The target is a thioredoxin from Flavobacteriaceae, with the sequence: MTKFEALIQSDQFVLVDFFATWCGPCQMQAPVLEEVKATLKDEITIIKIDVDKNQALTAQYSTQYNMRGVPTLMLFRQGKLLWKQSGYTDKQTLLYQFDQFKNKY

The starting binder is a nanobody of 119 residues: EVQLVESGGGLVQPGRSLTLSCAASGFSLSEGLAGWYRQAPGKQRELVAAIDRRGTYYADSVKGRFTISRDNAKNSIYLQMNSLRPEDTALYYCARLLLNRGGRFEEYWGQGTQVTVSS

Modelled complex:
């Protein structure tokens, strides 16, 4: 079991950012995720997946969760996809969505 | 016209081997990720083996038994399946996934070739 797989299966809330280094909206997303992590601290684990360096993993998640492109954010806990968002997502939206799923288990 | 055509499926006994072939036309299999997926009845389609510019990938369930290869001159990929088991029974698909410049995935799929492993 890889470290990534272990985190996805864990009892932690894991936010995964599928991105490409050349992708403009992905570049805009990065500082937003830093702010989200600073706000939520230990409540969330954020993992960034460079799709160009992780094509097989990306293909698996694209097939399983219908990922259409980058950036795509996915929130996991205990191996379950709780939320998925395609495209740039601002801080306020991310914090709102996380609060909704944190309270609903 | 874009097309992926699989071949080489069939009915075989456990422990035997098969080689699947996939030929592409209208685009290059050397770009992006080219791979073999399978879907058994009532299950989700899963990535079995793939090849891209960085190397190869195998699902844990087939590692050590299956080998993917690519022939760029023939614009084809192959799956050598050794030591076949009944749980390998599935419809096997060839596919190519490419992230385009607009940040969207382009997916091309074949129609599939049936592999049945049974006594």
């Amino acid at each position: 079991m890889t470290k990534f797989e272990a985190l996805i299966q864990s009892d932690q809330f894991v936010l995964v950012d599928f991105f490409a280094t050349w992708c403009g909206p992905c570049q805009m997303q990065a500082p937003v995720l830093e702010e989200v992590k600073a706000t939520l601290k230990d409540e969330i684990t954020i993992i960034k997946i460079d799709v160009d360096k992780n094509q097989a993993l990306t293909a698996q998640y694209s097939t399983q969760y219908n990922m259409r492109g980058v950036p795509t954010l996915m929130l996991f806990r205990q191996g379950k996809l709780l939320w998925k968002q395609s495209g740039y997502t601002d801080k306020q939206t991310l914090l709102y969505q996380f609060d909704q799923f944190k309270n609903k288990y | 016209e874009v097309q992926l055509v699989e071949s080489g499926g069939g009915l075989v006994q456990p422990g035997r081997s098969l080689t699947l072939s996939c030929a592409a036309s209208g685009f290059s299999l050397s770009e992006g990720l080219a791979g073999w997926y399978r879907q058994a009845p009532g299950k989700q389609r899963e990535l079995v083996a793939a090849i891209d510019r960085r190397g190869t990938y195998y699902a844990d369930s087939v590692k050590g038994r299956f080998t993917i290869s690519r022939d760029n001159a023939k614009n084809s990929i192959y799956l050598q399946m050794n030591s076949l088991r009944p749980e390998d029974t599935a419809l096997y698909y060839c596919a190519r996934l490419l992230l385009n410049r607009g940040g969207r995935f382009e997916e091309y799929w074949g129609q599939g070739t049936q592999v049945t492993v049974s006594s």

The site combines a helical surface of the target, including Q55, A56, T58, A59, Q60, S62 and T63, with loops carrying W22 and the stretch from M67 to V70. The nanobody meets the helical surface with L33 in CDR1, D52 and Y57 in CDR2, L97 and E107 in CDR3, and framework residues Y37, R45 and L47. Its CDR3 also reaches the target's loops through L99, G103 and F105. Numbering is sequential along each chain and follows no antibody scheme.

All structures and binding changes described here are computed predictions, not experimental observations. Each step makes one mutation in the template, meaning the best design so far.

The first step is E107N, in CDR3. By the model's reckoning, this variant is a much stronger binder than the starting design. The glutamate forms a hydrogen bond with target S62, which the shorter asparagine only grazes, while binder D52 gains a hydrogen bond to target Q55. The benefit may come from that new bond or from removing a charge that is costly to shield from water. The variant becomes the template.

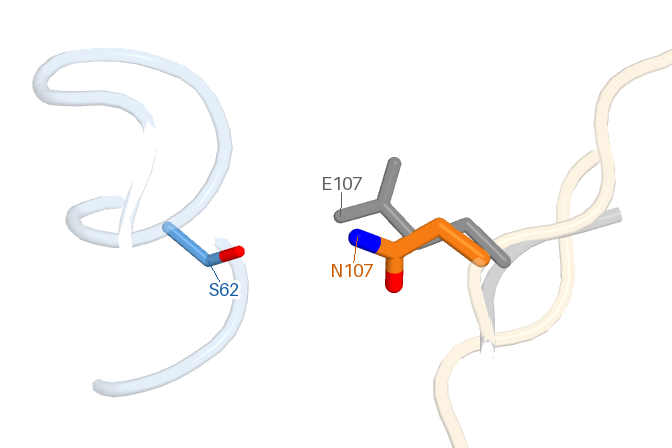
E107N beside target S62, with the old side chain in gray, the new one in orange and the target in blue. Dashes in these pictures mark polar contacts in a single prediction; the text goes by what most predictions agree on, which may be fewer bonds.

Next comes G32Q, in CDR1, which is predicted to bind far worse than the template. The glycine makes only glancing contact with target Q55, and with glutamine the model finds no reliable placement for the binder. There may be little room for a side chain here, or the loop may need a backbone shape that favors glycine.

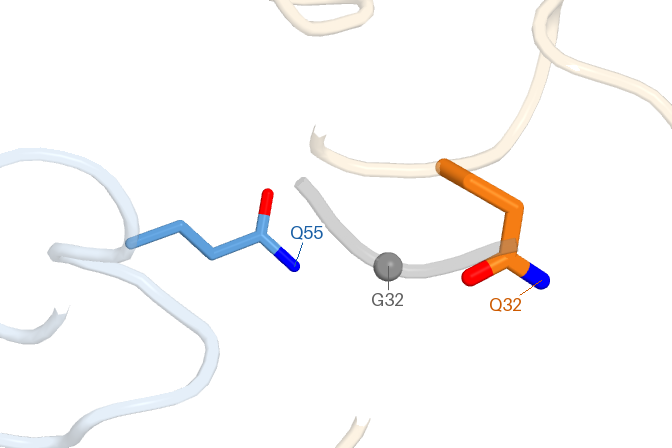
G32Q in the binder, shown with target Q55.

The neighboring mutation L33P greatly hurts computed binding. The leucine rests against target Q55 and A56, whereas the proline variant has no well-defined bound arrangement. Proline restricts the backbone and lacks leucine's reach, and either change could unsettle CDR1.

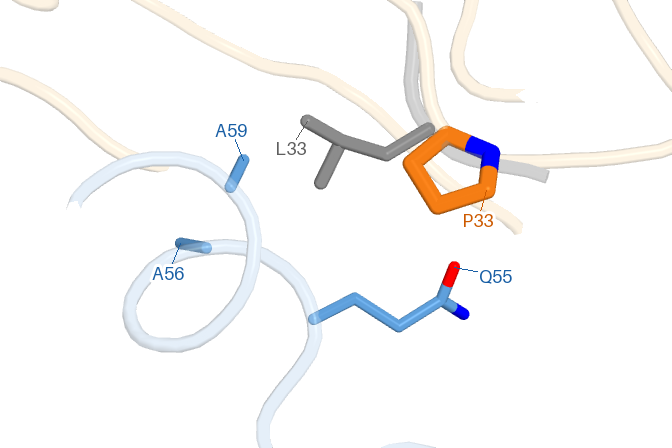
L33P laid onto the template's pose, with target Q55, A56 and A59.

After D52N, in the binder's CDR2, the modelled interface is plausibly more stable. Asparagine keeps the hydrogen bond to target Q55, although the aspartate's packing against that residue is lost, as is the contact of binder L33 with target A56. The contacts alone do not explain the gain, but a neutral amide may pair with glutamine at a lower cost in shed water than a carboxylate does. The template now carries D52N and E107N.

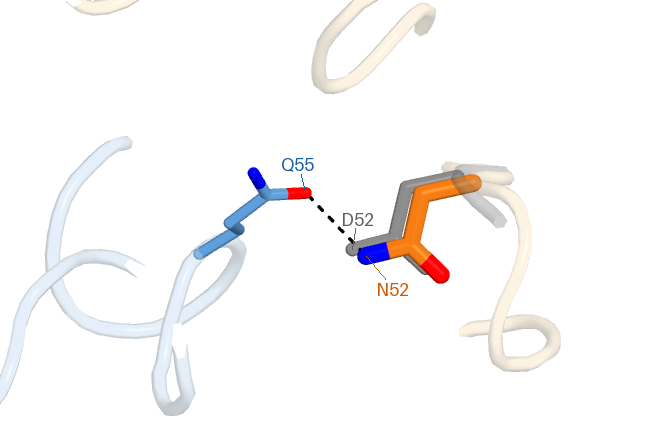
Binder mutation D52N next to target Q55.

L33T, in CDR1, is expected to be highly detrimental to binding relative to this template. The leucine still lies against target Q55, but with threonine the complex cannot be modelled with confidence. A shorter, more polar side chain that branches close to the backbone is probably a poor substitute for leucine's nonpolar surface.

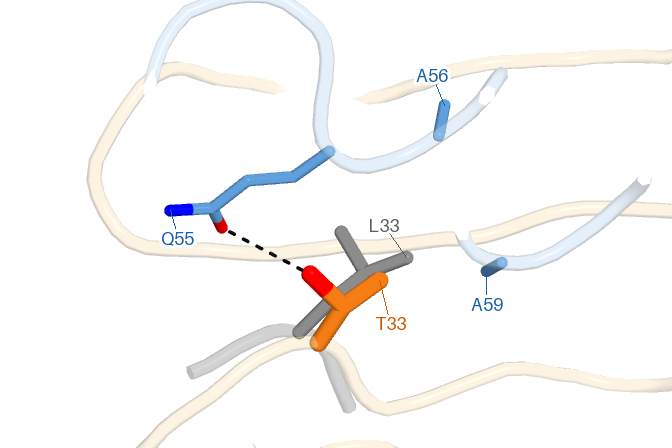
L33T with target residues Q55, A56 and A59.

The next step, R54W in CDR2, gives a far weaker binder than the template in the model's estimation. The arginine touches target K53 in the starting design but has no consistent partner in the current template, and tryptophan merely brushes target Q55. Lost contacts therefore do not account for the result. One possibility is that this position remains exposed to water, which suits a charged side chain better than a large aromatic one.

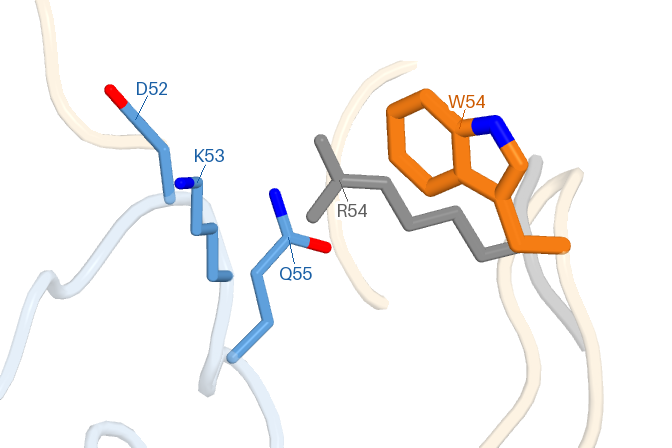
R54W with the target's D52, K53 and Q55.

Compared with the template, L33H is predicted to bind much worse. Leucine's contact with target Q55 gives way to a complex of uncertain geometry. Histidine is comparable in size but flat and polar, which suggests that this CDR1 position responds to shape and chemistry as well as volume.

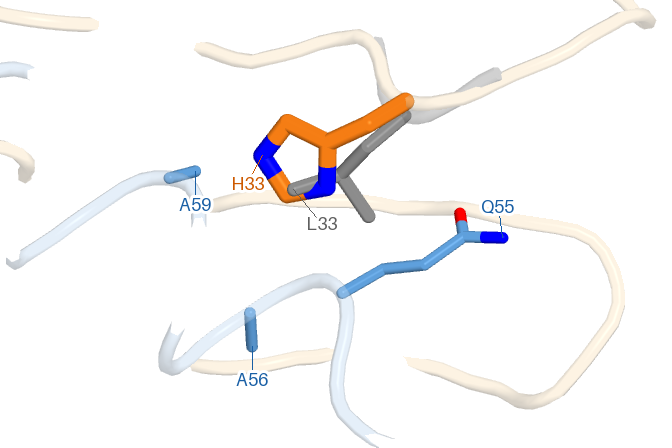
L33H alongside target Q55, A56 and A59.

Evaluated in the model, L99W in CDR3 severely hurts binding. The leucine sits against target W22 and V70, a hydrophobic patch formed by separate loops, and the tryptophan variant finds no convincing fit on the target. Both side chains are hydrophobic, so the likelier problem is the bulk of the rigid indole ring.

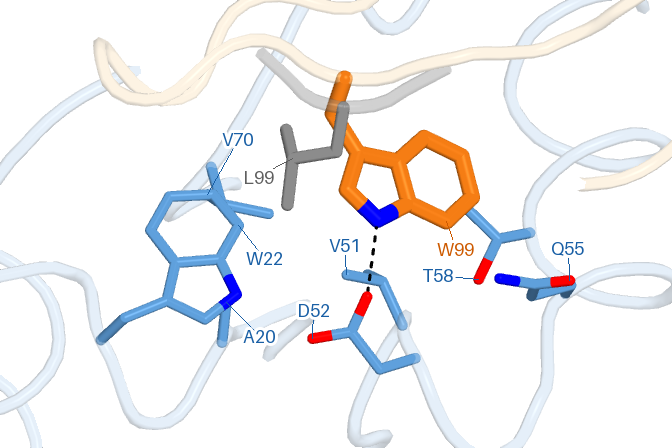
L99W among target residues including W22, V51, T58 and V70.

With L33W, in CDR1, the predicted interface is far less stable. The leucine's packing against target Q55 again has no dependable counterpart, because the variant's position on the target is unresolved. Proline, threonine, histidine and tryptophan all fare badly here, pointing to a preference for leucine's moderate size and aliphatic shape.

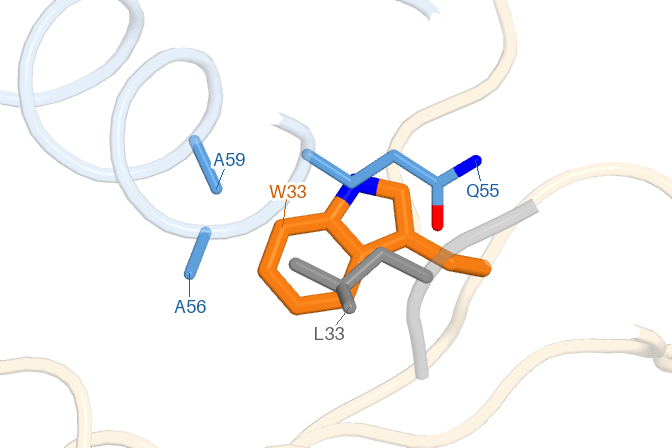
L33W shown with Q55, A56 and A59 of the target.

G103N, in CDR3, is likely to be detrimental to binding, according to the model. The glycine makes a main-chain hydrogen bond with the backbone of target V70. Asparagine preserves that bond and adds packing against target C23 and V70, so the contacts offer no evident reason for the decline. Accommodating a side chain may strain the loop by more than the added contacts repay.

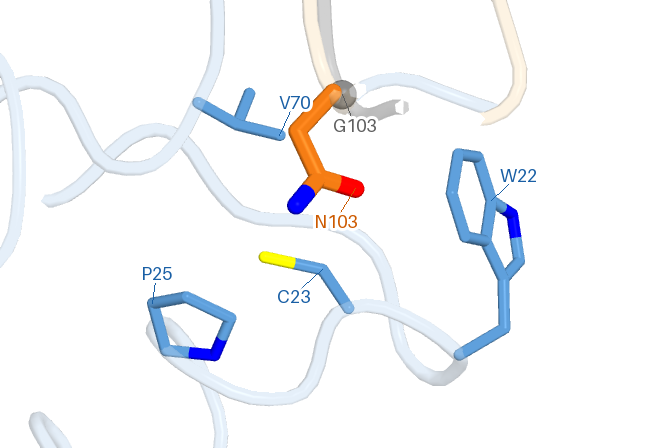
G103N with target W22, C23, P25 and V70.

By the model's account, Y57V in CDR2 makes a much weaker binder than the template. Tyrosine lies against target A56 and hydrogen-bonds to Q60, while valine makes no lasting contact, presumably because it is too short.

The surrounding interface also shifts. Binder L33 regains target A56, binder N107 forms a hydrogen bond to target S62, and binder W109 meets target T63. Meanwhile, framework residues R45 and L47 lose target T63 and Q60, respectively. The new contacts apparently do not make up for the losses.

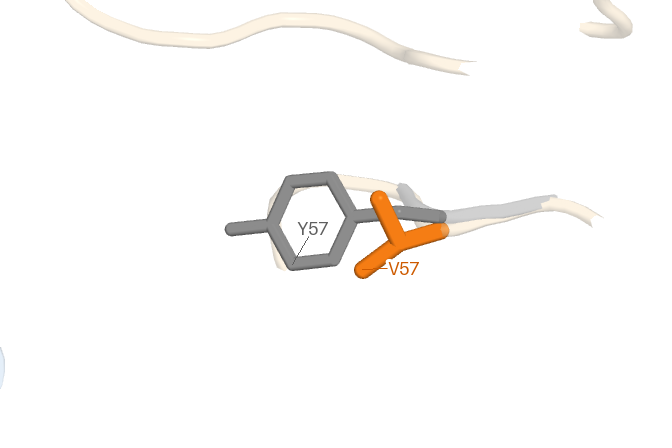
Y57V with the template laid onto the variant's pose, and no target residue near enough to be drawn.

Against the same template, F105W in CDR3 is computed to bind far worse. Phenylalanine nestles among target T58, M67, R68 and G69, with its backbone hydrogen-bonded to that of R68. The tryptophan variant yields no trustworthy binding mode. Its larger ring system probably does not fit where the target's helix and loop meet.

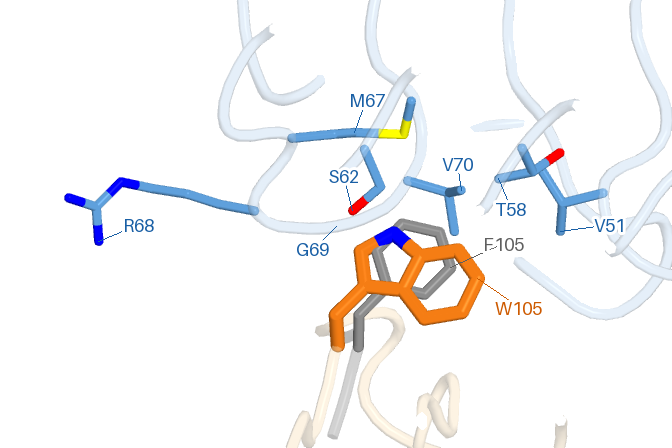
F105W with target V51, T58, S62 and the loop from M67 to V70.

When G103R is evaluated, it sharply reduces predicted binding. Glycine's backbone bond to target V70 can no longer be confirmed, since the model cannot settle on a bound structure. Asparagine and arginine both lose ground at this CDR3 position, the larger residue more so, which suggests that the close approach of the two backbones favors having no side chain.

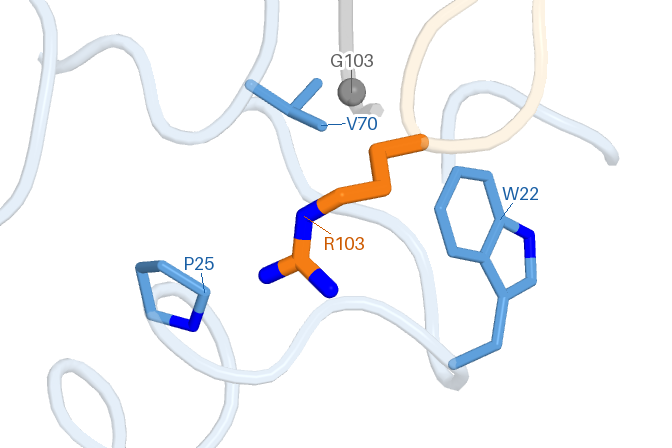
G103R laid onto the template's pose, with target W22, P25 and V70.

The interface after F105Y is expected to be much less stable. Tyrosine retains the packing against target M67, R68 and G69 and the backbone bond to R68, but loses phenylalanine's contact with target T58. The two side chains differ by only a hydroxyl group, which may displace the ring or be buried without a good hydrogen-bonding partner.

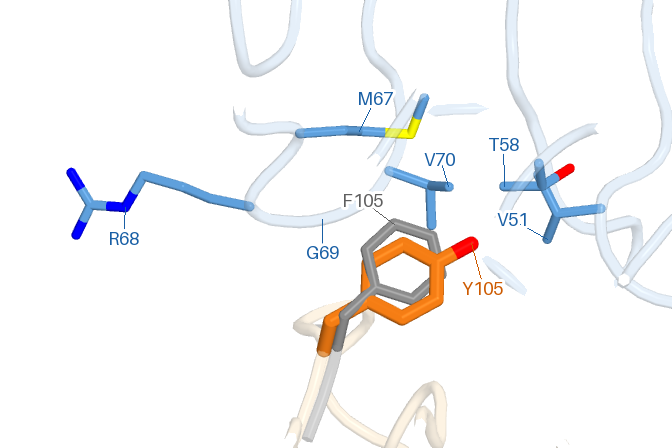
F105Y beside target V51, T58 and residues M67 to V70.

Relative to the template, F105N is predicted to be strongly detrimental. Where phenylalanine bridges target T58 and the loop around R68, asparagine leaves the binder without a well-supported position. A small polar group presumably cannot fill the space the ring occupies. Taken with the tryptophan and tyrosine results, this implies a site closely matched to a plain phenyl ring.

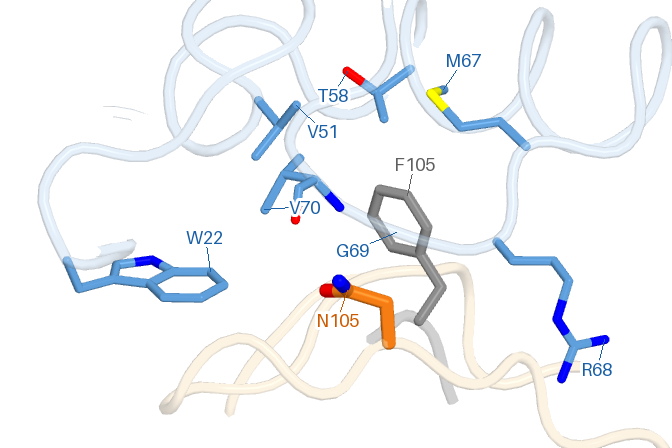
F105N with target W22, V51, T58 and residues M67 to V70.

L97F, in CDR3, gives what the model reckons to be a stronger binder than the template. Phenylalanine lies against target T58 and A59, as the leucine does by this stage, so the contact changes are elsewhere. Binder L33 picks up target A56, binder L99 reaches target V51, and binder F105 adds target S62, while framework R45 leaves target T63. The broader ring may fill the space over the helix more completely and help seat its neighbors. L97F joins D52N and E107N in the template.

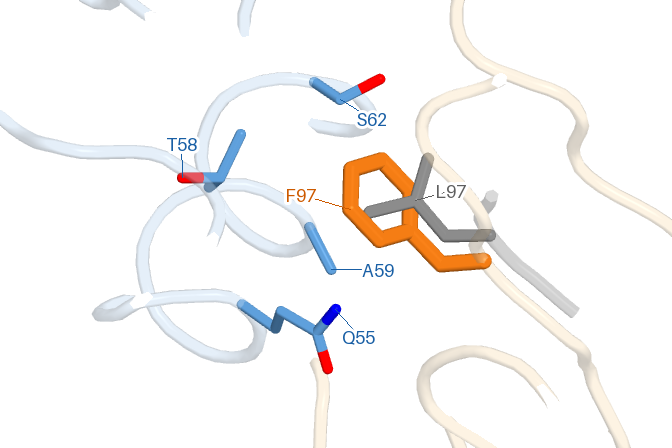
L97F facing target Q55, T58, A59 and S62.

Versus the updated template, Y57R in CDR2 binds far worse in the model. Arginine keeps tyrosine's contact with target A56 but lacks its hydrogen bond to Q60. Binder L47 also loses target A56 and Q60, and binder F97 loses target T58, although binder N107 gains a hydrogen bond to target S62. Valine and arginine both cost the binder its hold on target Q60, suggesting that tyrosine organizes this part of the interface.

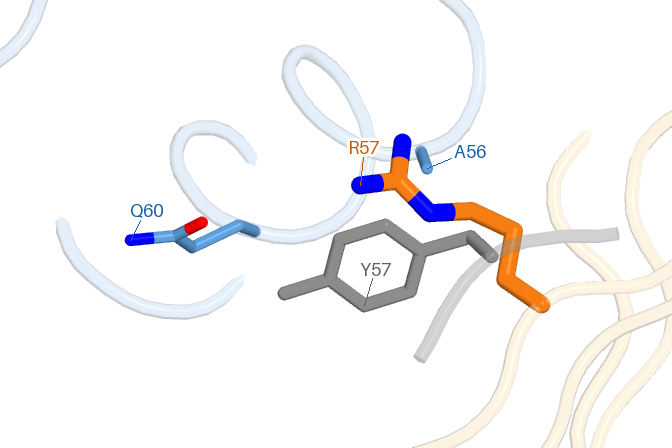
Y57R with target A56 and Q60.

G32N, in CDR1, greatly harms predicted binding. Glycine's faint contact with target Q55 is replaced by no persistent contact at all. In addition, binder L33 loses target A56 and binder L99 loses target V51. Since glutamine also fares poorly here, glycine probably matters by allowing a loop shape that places other residues well.

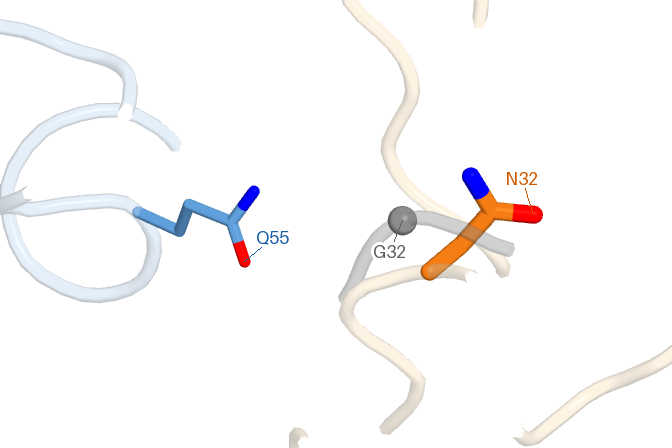
G32N in the binder, with target Q55.

The best design overall carries D52N, L97F and E107N. It has a confidently modelled interface and is predicted to bind far better than the starting nanobody.

Its sequence is: EVQLVESGGGLVQPGRSLTLSCAASGFSLSEGLAGWYRQAPGKQRELVAAINRRGTYYADSVKGRFTISRDNAKNSIYLQMNSLRPEDTALYYCARFLLNRGGRFENYWGQGTQVTVSS

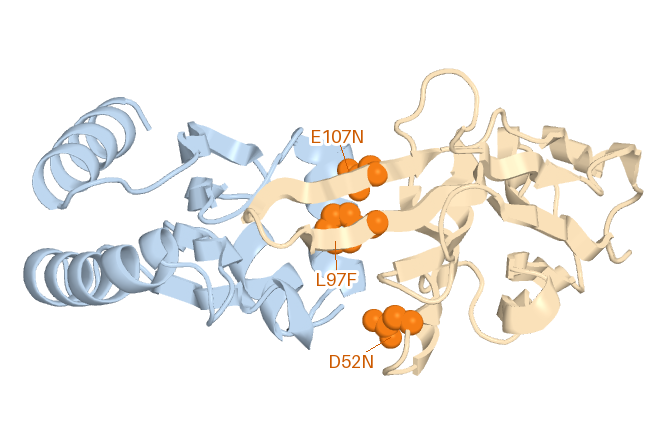
The whole final complex, with the target in pale blue, the binder in pale orange and the side chains of N52, F97 and N107 as orange spheres.

Against this thioredoxin, the predictions favor a CDR3 that combines closely fitted hydrophobic side chains with backbone hydrogen bonds. Binder F105 lies among target V51, T58, S62 and the loop from M67 to V70, and binder L99 covers target W22, V51 and V70. The main chain at binder G103 and F105 bonds to target V70 and R68, respectively. Over target T58 and A59, binder position 97 does better with phenylalanine than with leucine.

Along the rest of the helical surface, the model prefers binder L33 against target Q55 and A56, and binder Y57 touching target A56 while bonding to Q60. Framework Y37 and L47 add packing, though neither is varied here. Neutral asparagine is favored over the original acidic residues at binder positions 52 and 107, near target Q55 and S62.

The predictions argue against adding side chains at binder G32 or G103, placing tryptophan at 33, 54, 99 or 105, introducing polar groups at 33 or 105 or proline at 33, and giving up the tyrosine at 57. They favor a match of size and polarity at each position over simply adding contacts.